Researcher: The target is the acyl-CoA thioester hydrolase YciA: MGEKHTLPKGEMVLRTLAMPADTNANGDIFGGWLMSQMDMGGAILAKEIAEGRVVTVRVDGMSFMKPVAVGDVVSCHASCLRTGNSSMTINVEVWIKKVSSEPIGQTYIATEAVFIYVAVDNEGNSRPLPAGRANQQPGE

The starting design is a 67-residue minibinder: SDPEVEAFRRELEQVVKDNAGESKGVIRKKITKTVKPWFKAFKALGDKKRMAGIEAIWRAFMLPLLQ

The predicted pose of the binder on its target:
């Protein structure tokens, strides 16, 4: 039995404030908005690896574990799990810091998913990753 | 300026004034509780301009409290 996941895994690629406009009809932060932040955050890391354009091709294992409140800080952490010839499999965690809702100061993981990106050229066709980056399985 | 948006600004100013002795976290919580009904009301009217206006004001009050 491992310890609780108490620290973010991966590089912080995105930090933002959860806004009123990003809520559903019940006043809760919309899961689709969270997914868009995660995709954007994962793409930042993917673009760095690919040294260029990427497209999102798949999202696996999306887990909405805890809600997100308006006015709290949303941080996306990304880590590359593996690469293929043109593909990047990136884990994205969403961490919340409660700055505007109780209990103030609490941090927790709210959402996690695996995003698969593909490097593309200017015409939108897949292309190989840069030399030394393709077909990697970085350590655990 | 927009009288409705300015009414919201004055309400936030009053919340901050009424809570001058409280922690930044308490103030952030209260101004966030204040913005929610205003946003909901303008959203129900489809008033995107006023929705954006009150968000901009709320964000302006939030930023100093995050430092």

How does it sit on the target?

Modeller: Every structure and outcome here is a computed prediction, not an experimental finding. The binder uses its second and third helices. V35, F39, E55 and R59 gather around the target's M19, P20 and A21. W58, M62 and L66 cover target L17, while T32 and K36 lie against target V70. R28 and K29 meet the target loop carrying V99, S100 and E102, where K29 forms a salt bridge with E102.

Researcher: The first trial is W58→Y, in helix 3. The tryptophan touches target L17, M19, P20, V70 and G71. What happens?

Modeller: It ranks better and becomes the incumbent, the design that subsequent substitutions are made on and compared with. Tyrosine keeps only the contacts with target M19 and P20. A smaller aromatic ring may fit this largely nonpolar patch more comfortably, though the contacts alone don't explain the gain.

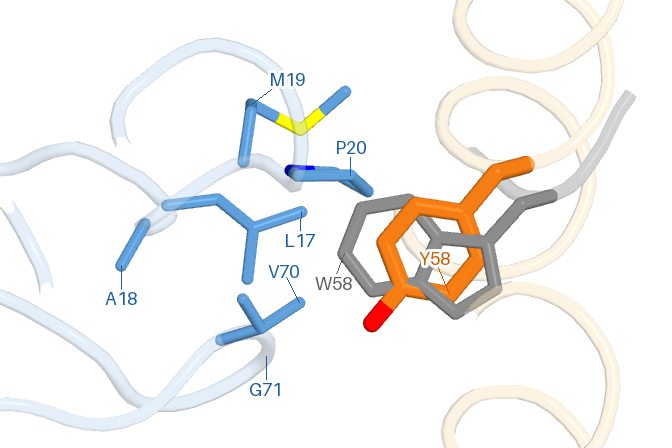
W58→Y beside target L17, M19, P20, V70 and G71, with the old side chain gray, the new one orange and target residues blue. The close-ups each come from a single predicted structure, whose polar contacts are dashed; the text follows the consensus of the predictions, so the two can differ.

Researcher: What about F39→W, in helix 2? The phenylalanine rests on target P20 and A21.

Modeller: The ranking is about level, so the incumbent stays. Tryptophan meets the same residues, and its larger ring apparently finds nothing more to cover.

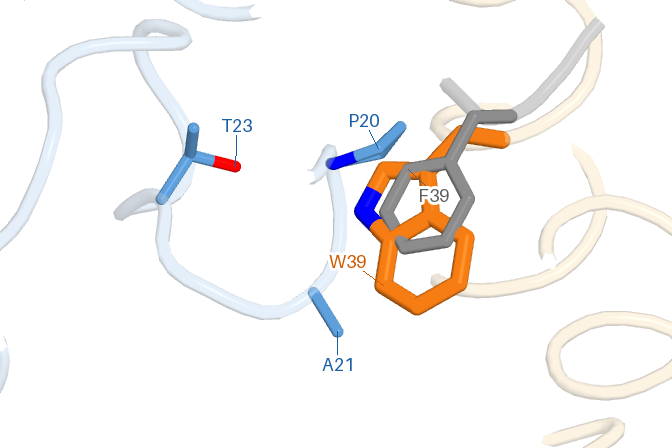
F39→W with target P20, A21 and T23.

Researcher: Suppose F39→W comes with L65→I. L65, in helix 3, has no steady contact with the target.

Modeller: That pair ranks worse and is dropped. W39 stays on target P20 and A21. I65 reaches target V99, but the binder's L66 loses its contact with that valine, an exchange that may be unfavorable in this setting.

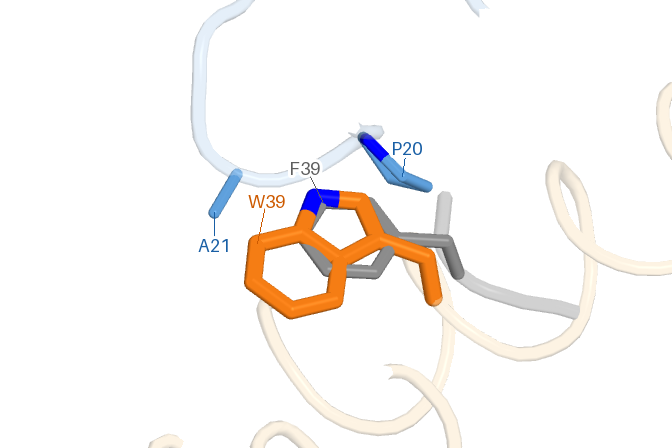
F39→W with target P20 and A21.

Researcher: And F39→W with L45→A? L45, in helix 2, also makes no lasting contact.

Modeller: It roughly ties with the incumbent, and neither substitution is kept. W39 has the same partners as before and A45 doesn't engage the target, which fits an interface that has changed little.

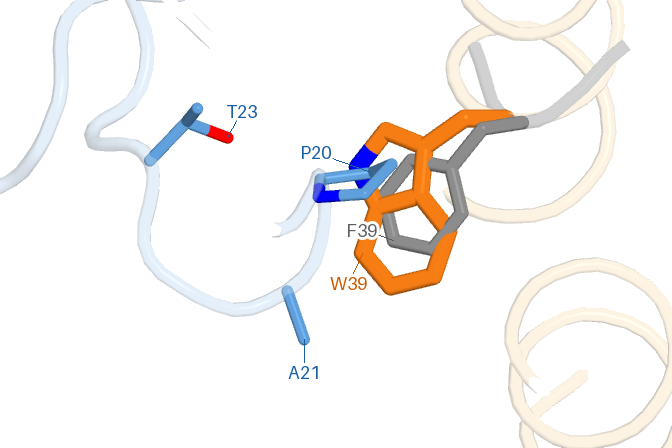
F39→W near target P20, A21 and T23.

Researcher: Next come K36→E and R59→I. In the incumbent, K36 only grazes target V70, and R59 lies against target M19.

Modeller: This ranks far worse, and the binder has no reliable placement from which to read new contacts. Both substitutions remove a positive charge and one adds a negative charge, so electrostatics could be involved. Branched isoleucine might also lie poorly along M19. The effects can't be separated.

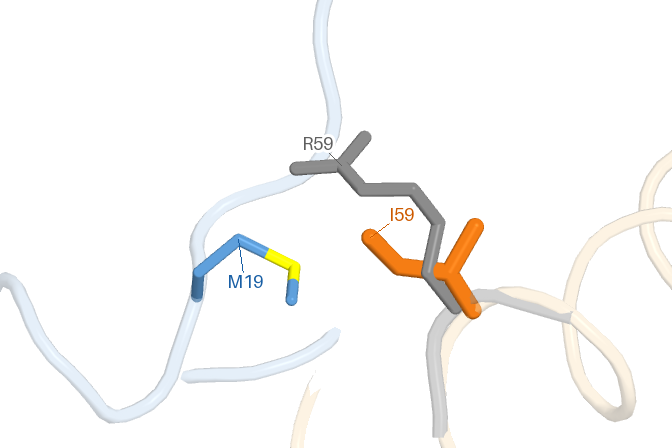
R59→I with target M19.

Researcher: How about E55→Y, M62→L and L66→V together? E55 touches target M19, P20 and A21 and hydrogen-bonds to the A21 backbone. M62 touches target L17, and L66 touches target L17 and V99.

Modeller: The trio ranks far worse, with an uncertain pose. A bulky tyrosine may disrupt the backbone hydrogen bond, while leucine and valine have less reach than the residues they replace. Any of these could contribute.

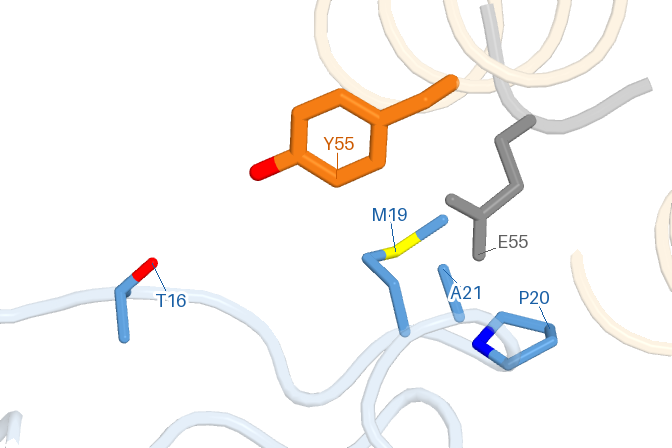
E55→Y with target T16, M19, P20 and A21.

Researcher: What does Y58→R do alone? The tyrosine sits against target M19 and P20.

Modeller: It ranks far worse, and no convincing docked arrangement emerges. Tryptophan and tyrosine both offer this patch a broad ring. Arginine probably brings a charge into nonpolar surroundings, where shedding water is costly and nothing compensates.

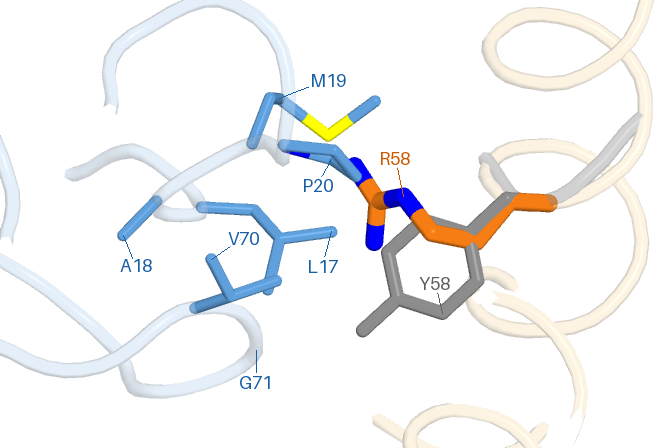
Y58→R laid onto the earlier design's pose, with target L17, M19, P20, V70 and G71.

Researcher: Take R28→Q with R59→Q. R28 touches target V99 and S100 and hydrogen-bonds to the V99 backbone, while R59 rests on target M19.

Modeller: The result ranks worse. Q28 still touches V99 but loses the hydrogen bond and the S100 contact, and Q59 only brushes M19. Elsewhere, T32 gains a hydrogen bond to target S100 and L66 reaches target V73, without making up the difference. Glutamine may be too short to replace arginine at one or both sites.

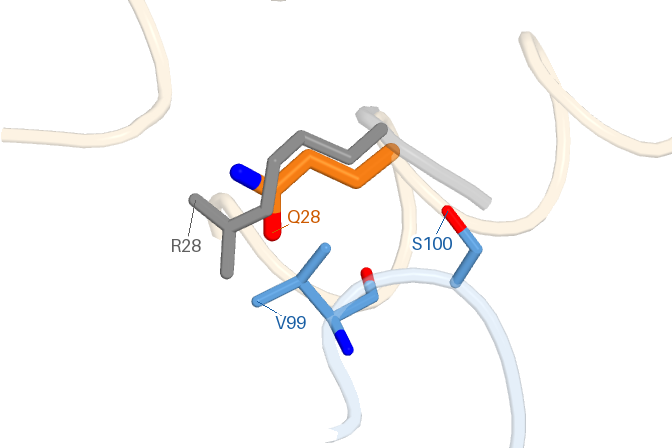
R28→Q with target V99 and S100.

Researcher: And R28→I by itself, at that same contact with target V99 and S100?

Modeller: Far worse than the incumbent, with the binder's position left in doubt. Isoleucine's side chain cannot donate a hydrogen bond, which suggests that arginine's long reach and polar tip help anchor this end of the interface.

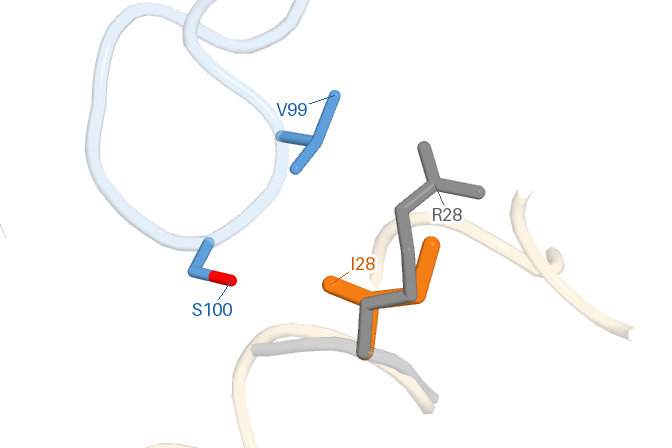
R28→I with target V99 and S100.

Researcher: Now P37→K joins F39→W. P37, in helix 2, has no steady target contact, and F39 lies on target P20 and A21.

Modeller: This ranks better, so both join Y58 in the incumbent. K37 doesn't engage the target, W39 keeps the same partners, and T32 gains a hydrogen bond to target S100. Since F39→W alone is neutral, the gain seems to need P37→K. Proline lacks the backbone NH that a helix uses for hydrogen bonding, so replacing it may steady the helix that presents the contact residues.

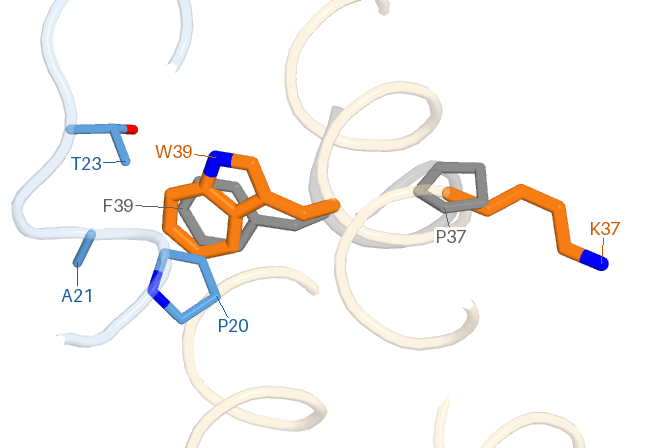
F39→W and P37→K with target P20, A21 and T23.

Researcher: On that design, what about R28→Q with E55→F? R28 hydrogen-bonds to the target backbone at V99, and E55 does so at A21.

Modeller: The combination ranks far worse and yields no trustworthy pose. It may weaken both polar anchors at once, though this trial can't apportion the loss.

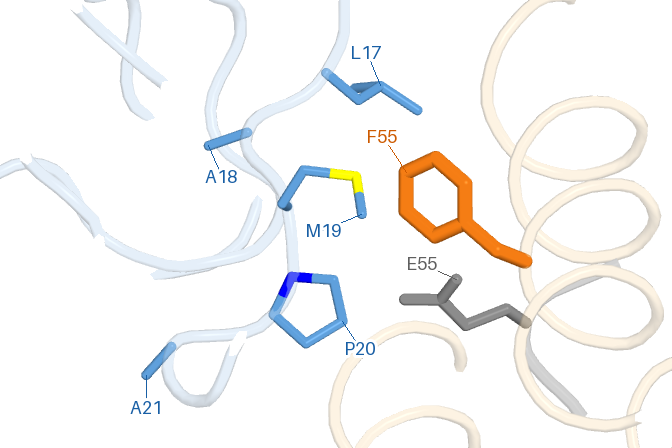
E55→F with target L17, A18, M19, P20 and A21.

Researcher: Then T32→V with R59→E? T32 touches target V70 and S100, with that hydrogen bond to S100, and R59 touches target M19.

Modeller: It ranks far worse, and the new contacts can't be assigned. Valine is about threonine's size but has no hydroxyl, while glutamate shortens the side chain at 59 and reverses its charge. Either change could be responsible.

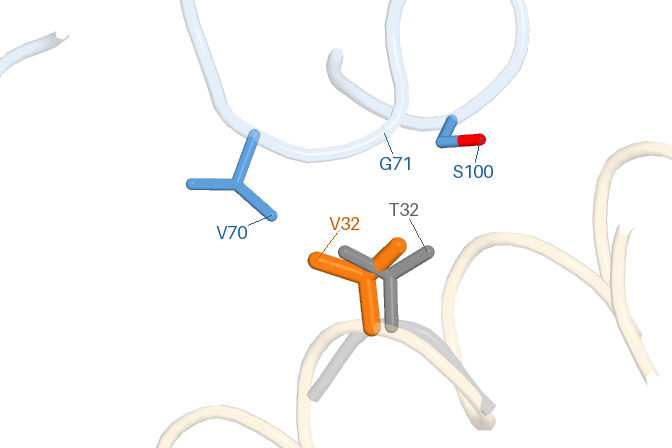
T32→V with target V70, G71 and S100.

Researcher: What happens with E55→F alone, replacing the glutamate that lies against target M19, P20 and A21?

Modeller: Even alone it ranks far worse, without a dependable pose, so the earlier pairing needn't involve R28→Q to fall so far. Phenylalanine's side chain cannot hydrogen-bond to the A21 backbone, and its ring may crowd the loop as well.

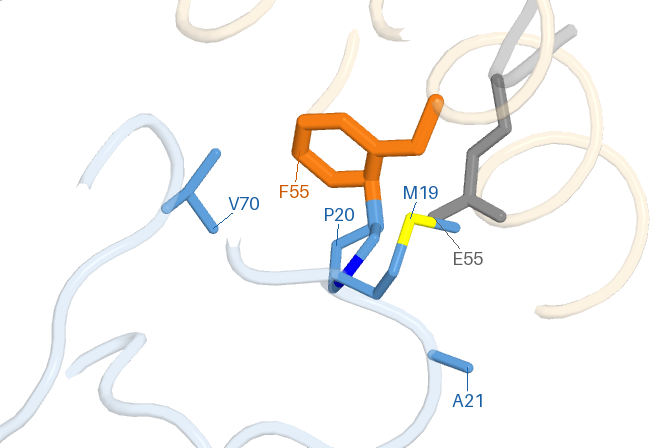
E55→F with target M19, P20, A21 and V70.

Researcher: Consider T32→L with R59→M, again replacing the threonine on target V70 and S100 and the arginine on target M19.

Modeller: These rank far worse, leaving the placement unresolved. Leucine adds bulk and removes the hydroxyl, while methionine keeps a flexible chain but loses the charge. Every trial so far that replaces R59 loses ground, but each includes another substitution, so the arginine's importance remains an inference.

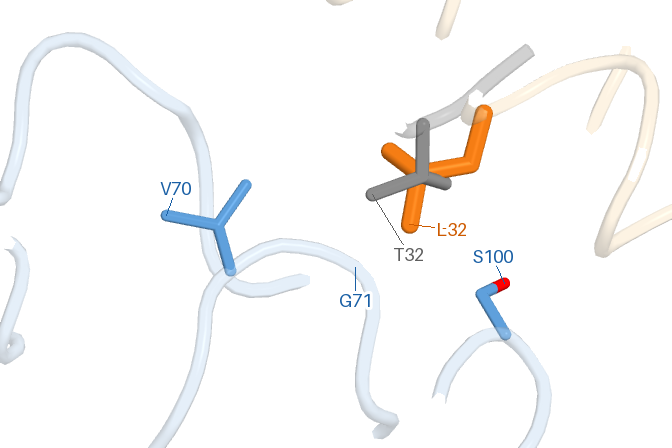
T32→L with target V70, G71 and S100.

Researcher: How does E11→K with L65→I fare? Neither E11, in helix 1, nor L65 touches the target consistently.

Modeller: The pair ranks better, and both are carried forward. K11 makes no steady contact, but I65 nestles against target V73 and V99. L66 moves from target V99 to T16 and V73, and Y58 trades target P20 for L17. Broader nonpolar packing is a plausible reason. However, L65→I is also part of an earlier trial that ranks worse, without K11 or K37, so either its value depends on the setting or the charge change at 11 supplies the gain.

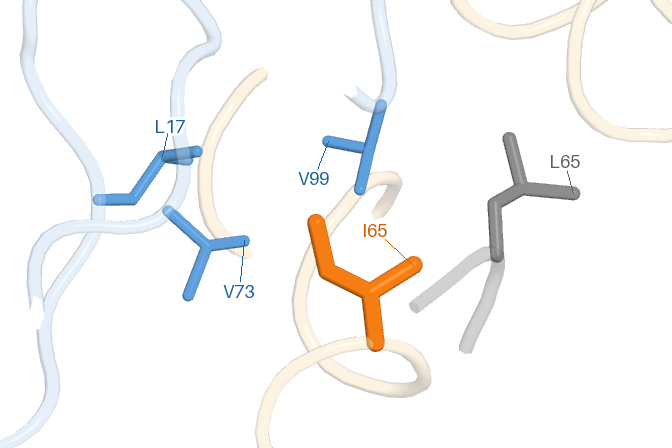
L65→I with target L17, V73 and V99, the old binder laid onto the new pose.

Researcher: What about Y58→I with R59→E? Y58 now touches target L17 and M19, and R59 also touches M19.

Modeller: That ranks far worse, with no credible bound arrangement. Both side chains lie against M19, so losing the flat ring and the long arginine together may leave that methionine poorly covered. The charge reversal could contribute too.

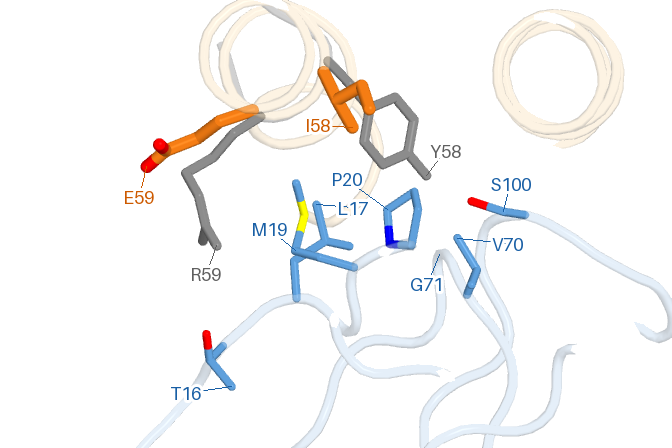
Y58→I and R59→E laid onto the earlier design's pose, with target L17, M19, P20 and V70.

Researcher: Another trial combines I31→V, K36→L and L45→A, all in helix 2. Only K36 has a steady contact, with target V70.

Modeller: It ranks better, and all three enter the incumbent. L36 spans target P20 and V70, while V31 and A45 make no steady contact. A nonpolar side chain between two nonpolar target residues is the likeliest explanation, especially as L45→A shows no clear effect earlier, but no variant isolates K36→L.

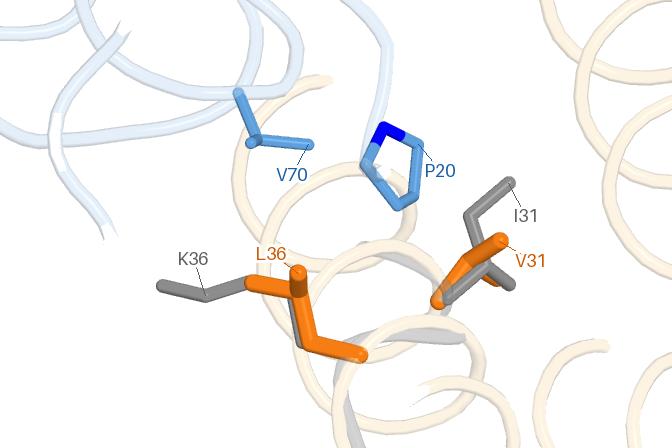
K36→L and I31→V with target P20 and V70.

Researcher: And E55→Q? The glutamate still touches target M19, P20 and A21 and hydrogen-bonds to the A21 backbone.

Modeller: The ranking is essentially unchanged, so E55 stays. Glutamine keeps the hydrogen bond and the contacts with M19 and P20, though it no longer packs against A21. Elsewhere, K29 gains packing with target E102, M62 reaches target G71, and Y58 trades target L17 for V70. Set beside the aromatic substitutions, this suggests that size and hydrogen bonding matter more than charge at 55.

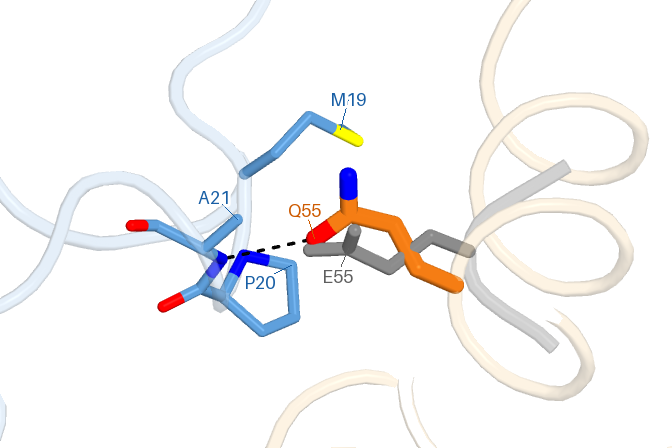
E55→Q with target M19, P20 and A21.

Researcher: Which design is best overall?

Modeller: The one carrying E11→K, I31→V, K36→L, P37→K, F39→W, L45→A, W58→Y and L65→I. It ranks far better than the start, and its interface is predicted with confidence. Its sequence is: SDPEVEAFRRKLEQVVKDNAGESKGVIRKKVTKTVLKWWKAFKAAGDKKRMAGIEAIYRAFMLPILQ

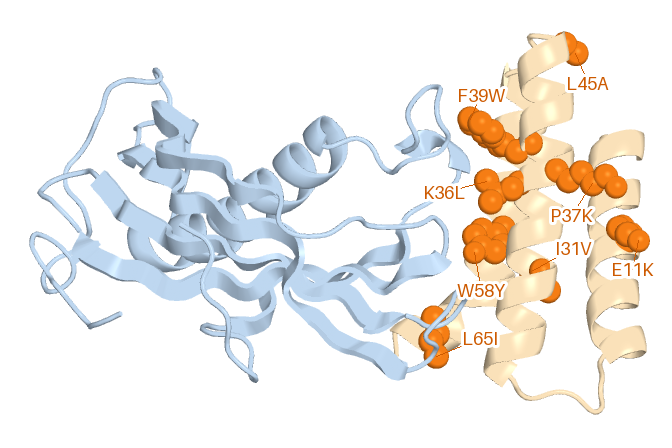
The final complex, with the target pale blue, the binder pale orange and side chains that differ from the start as orange spheres.

Researcher: What does this target want from a binder?

Modeller: The predictions favor a nonpolar center held between hydrogen bonds to the target's backbone. Arginine at binder position 28 supplies the bond to target V99, and glutamate or glutamine at 55 supplies the bond to target A21. Between them, position 58 suits an aromatic ring, preferably tyrosine, over target L17, M19 and P20. Either phenylalanine or tryptophan serves at 39.

The best design also places leucine at 36 across target P20 and V70, and isoleucine at 65 against target V73 and V99, and it removes the proline from helix 2, although each change arrives with others. It retains T32, R59, the K29 salt bridge, and nonpolar V35, M62 and L66.

The predictions disfavor an aromatic ring at 55, isoleucine at 28 and arginine at 58. Less certainly, because those trials change several residues at once, they also argue against replacing T32 or R59.